Residue changes in a minibinder facing an insect sulfhydryl oxidase

The target is a sulfhydryl oxidase from Neoptera, the winged insects that can fold their wings; enzymes of this family form disulfide bonds. The sequence may be only one domain of the protein.

Target sequence: MEHNCPLNRVQLGYHTWNLLHTMVANYPDEPSPQKQEDIYQFFKLLARLYPCQACGRDFSHLLTQRPPVTNSQNTLSEWLCSIHNDVNQKIGKSIFDCNRVNERWRDGWNDGSCDQI

Starting binder, 71 residues: GKTYMEREDDDIAFMRANVDKLPDPANREGLEKALRVMEYGGAADSDDPNRAGGLSFEEVRELLEELRAMQ

All structures and binding effects reported here were computed, not measured, and whether any of these designs binds in reality is unknown.

The site on the target combines helical residues, among them R9 to Y14, W17, F59, H84, K90 and I91, with loop residues such as N8, P51 and K93. It is largely nonpolar and aromatic, with positive charge at R9, K90 and K93. In the starting model, the binder's helix 1 lay near N8 and R9, its helix 2 reached I91, and the loop after helix 2 met W17, Y14 and K93. Each design below was compared with the parent sequence, meaning the best sequence so far.

1. The first design carried E29A/S46M. Binding-wise, the E29A/S46M variant was predicted to be essentially unchanged, and the parent sequence stayed as it was. E29, on helix 2, had no steady contact with the target, and neither did A29. S46, in the loop, also began without one; M46 made only light contact with target Y14 and K93. Binder R36 and A44 meanwhile lost their contacts with I91 and K93, which may have offset that small gain.

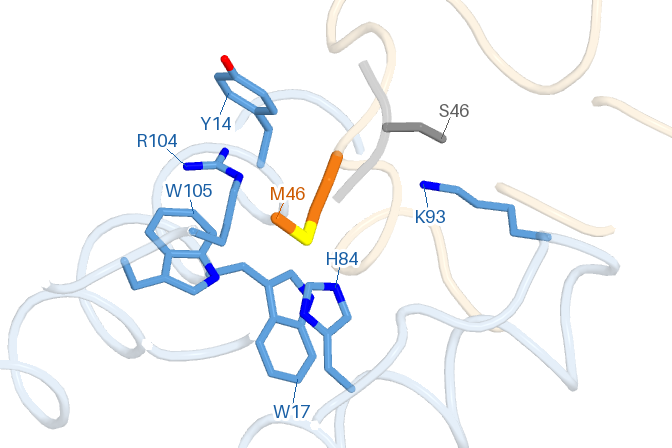
Close-up of S46M near target residues Y14, W17 and K93, with the old side chain in gray, the new one in orange and the target's residues in blue. Only one of the repeated predictions is pictured each time, with dashes for its possible hydrogen bonds; the description keeps to bonds found in a majority of the models.

2. The second design carried A44M, in the same loop. In the A44M variant, the binder's hold on the target was modelled as about the same, so the parent sequence was kept. A44 had packed against target K93, whereas the longer M44 packed against F96. One nonpolar contact probably replaced another of similar worth.

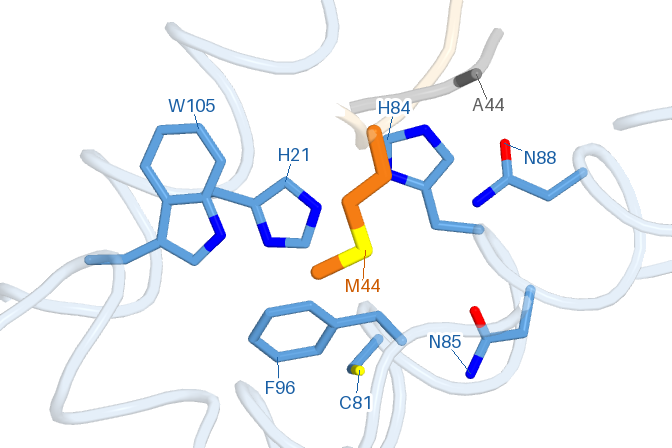
Close-up of A44M, with target residues H84, N88 and F96 among those drawn.

3. The third design carried R36K, on helix 2. R36K was expected to leave the complex with the target about as it was, and it was not carried forward. Both R36 and K36 packed against target I91, and both are long and positively charged, which probably explains the small effect. Elsewhere, binder Y40 lost its contact with D58.

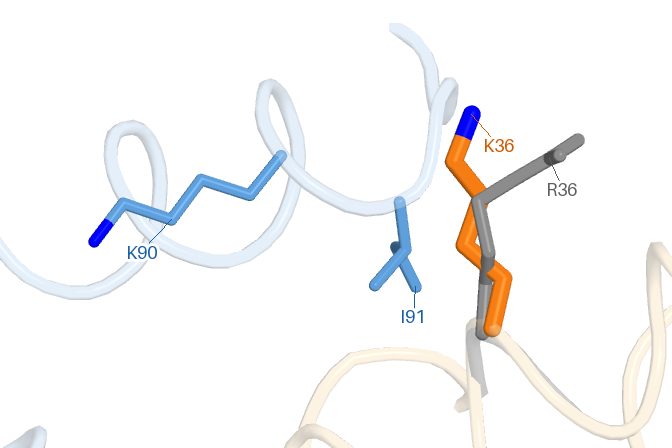
Close-up of R36K beside target residues K90 and I91.

4. The fourth design carried A43F/F57A. Binding-wise, the A43F/F57A variant was predicted to be improved, and it became the parent sequence. A43, in the loop, had packed only on target W17. F43 packed on T16, W17, L46, Y50 and F59, and its backbone hydrogen-bonded to W17. On helix 3, F57 had packed on N8 and V10, while A57 only grazed N8. The broader nonpolar contact at position 43 is a plausible source of the gain, but the paired mutations cannot be credited separately.

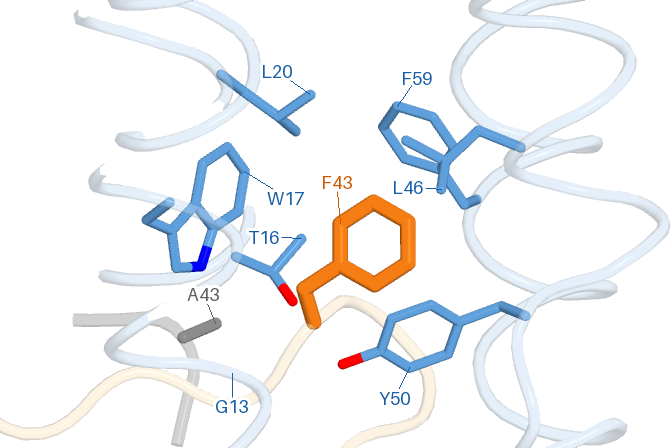
Close-up of A43F, with the old binder laid onto the new pose, near target residues T16, W17, Y50 and F59.

5. The fifth design carried Y40K, in the loop after helix 2. In the Y40K variant, the binder's hold on the target was computed to be about the same, and the parent sequence stood. Y40 had packed on target V87, K90 and I91, and its side chain had hydrogen-bonded to K90. K40 touched D58, K90 and I91 only lightly. The contacts alone would suggest a loss, so they do not explain this result.

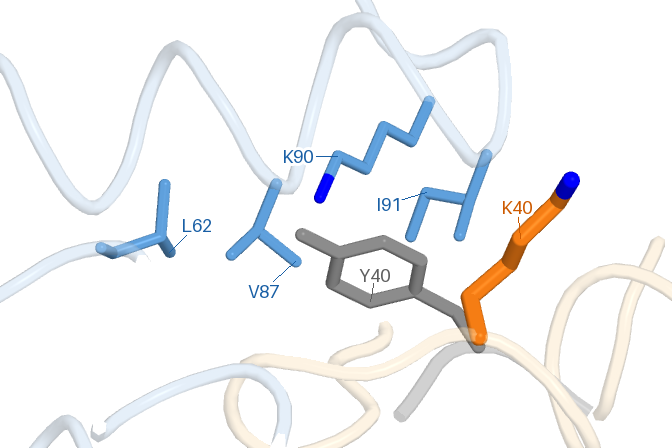
Close-up of Y40K, with target residues L62, V87, K90 and I91.

6. The sixth design carried I12Q, on helix 1. I12Q was expected to weaken the complex with the target, and it was dropped. I12 had packed against target R9; Q12 made only slight contact there. Glutamine's polar side chain probably gave up nonpolar contact without gaining a defined hydrogen bond in return.

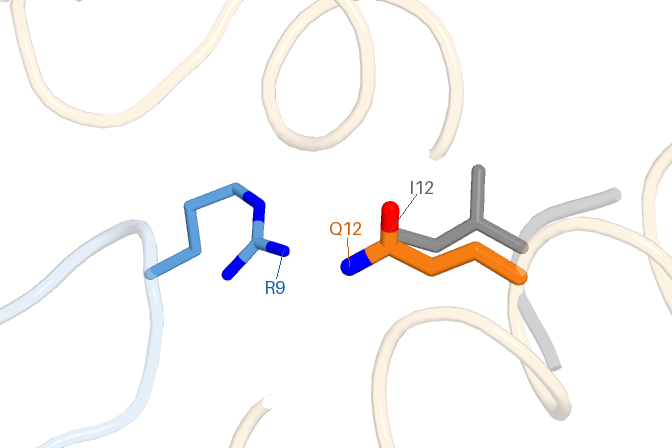
Close-up of I12Q beside target residue R9.

7. The seventh design carried V37A/G42D. Binding-wise, the V37A/G42D variant was predicted to be impaired, and the parent sequence was retained. On helix 2, V37 had packed on target I91, which the smaller A37 merely brushed. In the loop, G42 had lightly touched C55; D42 instead lightly touched R9, G13, Y14 and W17. Binder M38 gained a contact with R9, but Y4 lost L7 and D45 lost H84. Reduced nonpolar contact at position 37 may have contributed, though the two mutations were not separated.

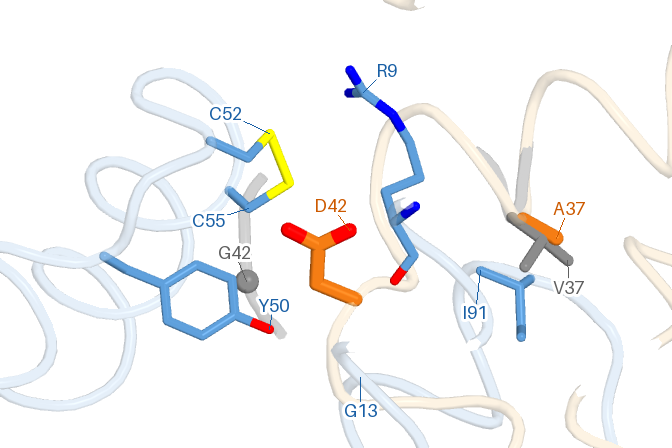
Close-up of G42D and V37A, with the old binder laid onto the new pose, near target residues R9, G13, C55 and I91.

8. The eighth design carried E8F, on helix 1. In the E8F variant, the binder's hold on the target was modelled as weaker, so the mutation was not kept. E8 had packed on target N8 and R9, formed a salt bridge with R9 and hydrogen-bonded through its side chain to R9's backbone. For F8, the model gave no placement that could be trusted. Phenylalanine has no charge with which to pair with R9, a likely reason for the loss.

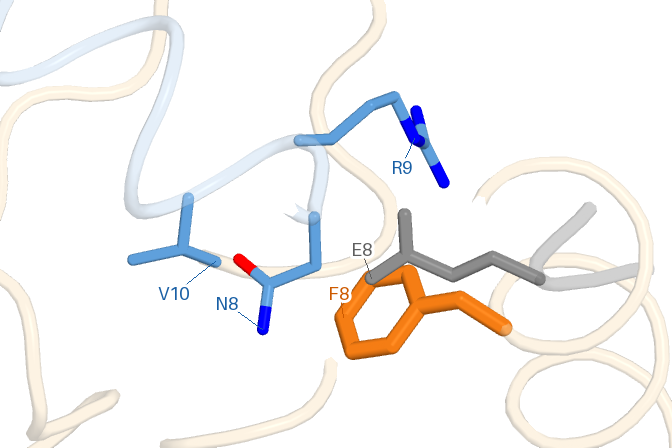
Close-up of E8F near target residues N8, R9 and V10.

9. The ninth design carried E8A/I12D, both on helix 1. E8A/I12D was expected to weaken the complex with the target, and the parent sequence remained in place. E8 had made the salt bridge and hydrogen bond to target R9, and I12 had packed on the same residue. Neither A8 nor D12 was placed with confidence. Alanine cannot replace glutamate's charge, but the share owed to each mutation is unknown.

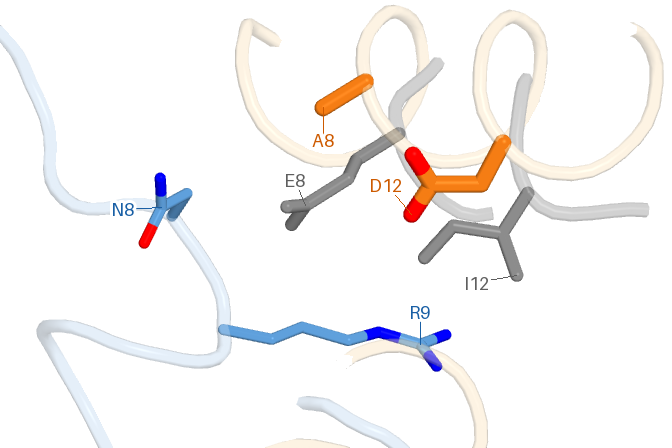
Close-up of E8A and I12D near target residues N8 and R9.

10. The tenth design carried F43S. Binding-wise, the F43S variant was predicted to be impaired, and F43 was kept. F43 had packed on target T16, W17, L46, Y50 and F59, with a backbone hydrogen bond to W17. S43 lay elsewhere, lightly touching H84, N88, I91 and K93. Binder D47 lost its salt bridge with K93, although the backbone of M5 gained a hydrogen bond to R9. Serine is probably too small and polar to replace the nonpolar contact.

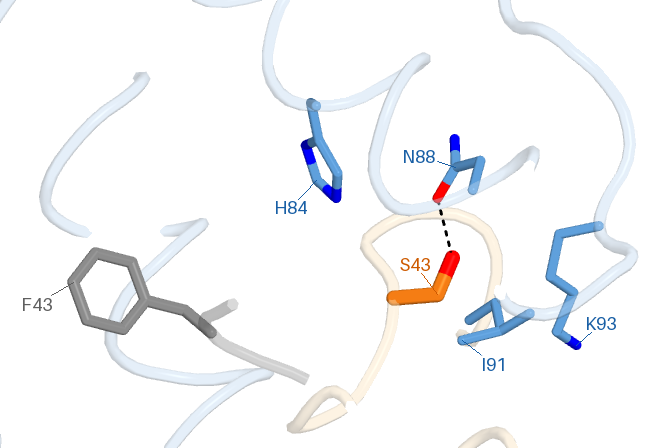
Close-up of F43S, with the old binder laid onto the new pose, near target residues H84, N88, I91 and K93.

11. The eleventh design carried E8F/S46Y. In the E8F/S46Y variant, the binder's hold on the target was computed to be far weaker, and neither mutation was carried forward. E8 had its charged and hydrogen-bonded contacts with target R9, while S46 lightly touched V10, Y14 and K93. Neither F8 nor Y46 had a reliable modelled position. Loss of the charge at position 8 probably contributed, as E8F alone was also predicted to be harmful; S46Y was not tested alone.

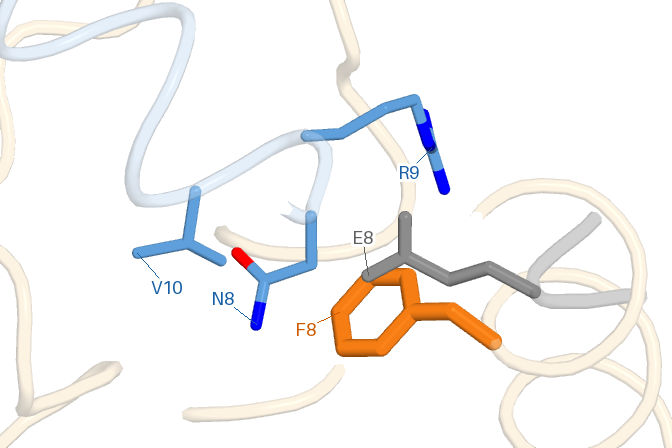
Close-up of E8F, from the design that also carried S46Y, near target residues N8, R9 and V10.

12. The twelfth design carried M5L, on helix 1. M5L was expected to strengthen the complex with the target, and it entered the parent sequence. M5 had packed on target R9 alone; L5 packed on N8, R9 and P51. Binder E8 lost its salt bridge with R9, and D45 lost its contact with H84. The wider nonpolar contact of leucine may have outweighed those losses.

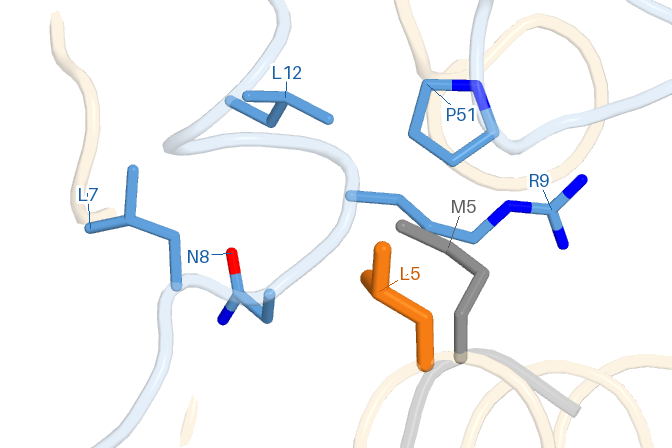
Close-up of M5L near target residues N8, R9 and P51.

13. The thirteenth design carried L5R/V37A. Binding-wise, the L5R/V37A variant was predicted to be impaired, and the parent sequence was unchanged. L5 had packed on target N8, R9 and P51; R5 instead hydrogen-bonded through its side chain to the backbone of L7. V37 had lightly touched V10 and I91, and A37 touched only I91. Binder Y40 also lost V87. A positive side chain near the target's own R9 is probably unfavorable, but the effect of V37A was not isolated.

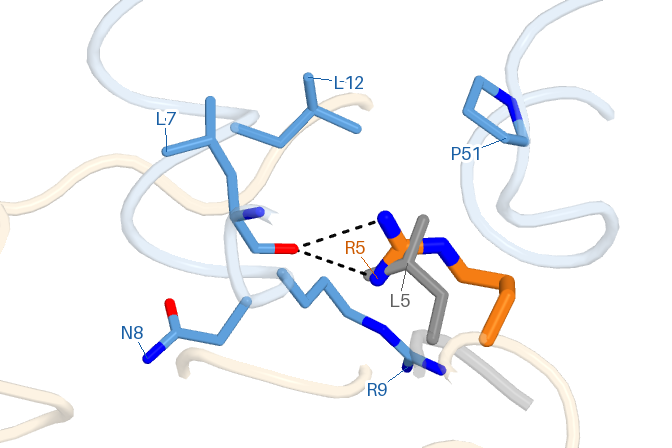
Close-up of L5R near target residues L7, N8, R9 and P51.

14. The fourteenth design carried F43P/P49E, both in the loop. In the F43P/P49E variant, the binder's hold on the target was modelled as stronger, and both mutations were carried forward. P43 kept F43's packing on target T16, W17, Y50 and F59 and its backbone hydrogen bond to W17. P49 had packed on Q11 and Y14; E49 kept only Y14. D9 gained contact with Q53, Y40 with F59, and G41 a backbone-to-backbone hydrogen bond with F59. I12 and M38 lost contacts with R9. Proline's rigidity may have steadied the loop, but this pair does not show which mutation helped.

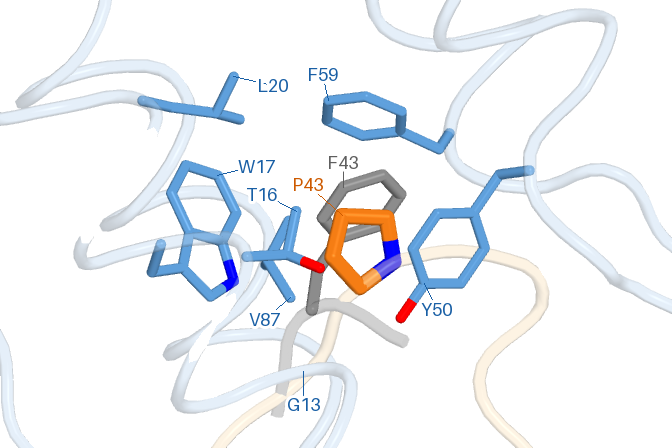
Close-up of F43P near target residues T16, W17, Y50 and F59.

15. The fifteenth design carried A52F. A52F was expected to weaken the complex with the target greatly, and A52 was retained. A52 had only grazed target V10, while F52 packed against it. The added contact does not explain the loss; the bulk of phenylalanine may be poorly accommodated at this position.

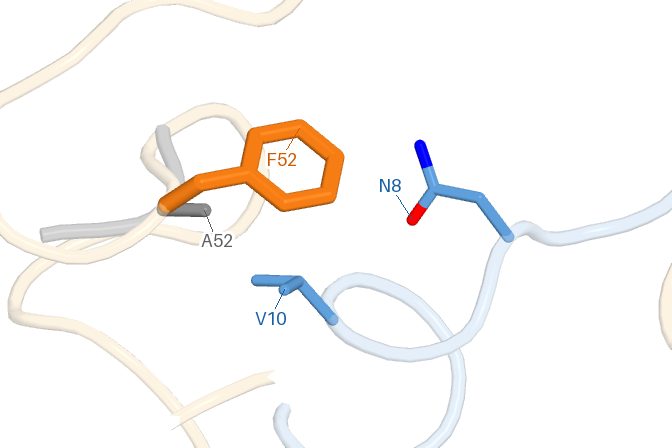
Close-up of A52F near target residues N8 and V10.

16. The sixteenth design carried E49P, restoring the residue found at this position in the starting binder. Binding-wise, the E49P variant was predicted to be improved, and it became the parent sequence. Both E49 and P49 packed on target Y14, so the listed contacts hardly distinguish them. Proline's nonpolar, rigid ring may suit the aromatic Y14 better than a charged side chain. The result also suggests that P49E was not the helpful half of F43P/P49E.

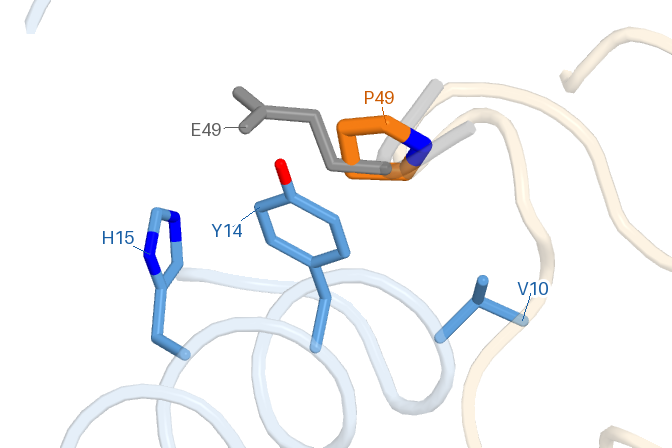
Close-up of E49P near target residues V10, Y14 and H15.

This last design was the best overall, and its predicted binding was far better than that of the starting binder. It differs from the start by M5L, A43P and F57A.

Final binder: GKTYLEREDDDIAFMRANVDKLPDPANREGLEKALRVMEYGGPADSDDPNRAGGLSAEEVRELLEELRAMQ

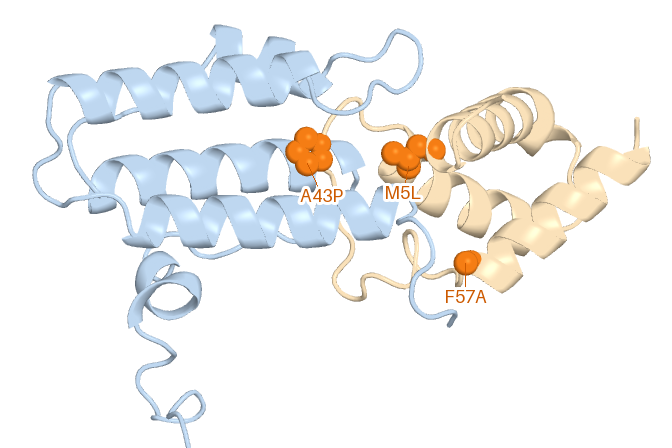
The whole final complex, with the target in pale blue, the binder in pale orange and the side chains of M5L, A43P and F57A as orange spheres.

What does this target want from a binder? The predictions favor a nonpolar residue at binder position 43, able to cover T16, W17, Y50 and F59. Phenylalanine and proline both did so, whereas serine was predicted to be worse. At position 5 they favor leucine, against N8, R9 and P51; arginine fared worse there, though only alongside V37A.

Near the target's R9, position 8 is best left as glutamate, since phenylalanine was predicted to weaken binding and alanine did so in a pair. Position 12 favors isoleucine over glutamine, and aspartate there belonged to another weakened pair. In the final model D9 also forms a salt bridge with R9, and D45 and D47 do so with K93, so acidic residues look suitable there, although none of the three was varied.

In the loop, position 49 favors proline over glutamate, and position 52 should stay small, with phenylalanine avoided. Positions 36, 40 and 44 tolerated lysine, lysine and methionine, respectively, with little predicted change. The cases of V37A, G42D, S46Y and F57A remain open, because each was tried only in combination.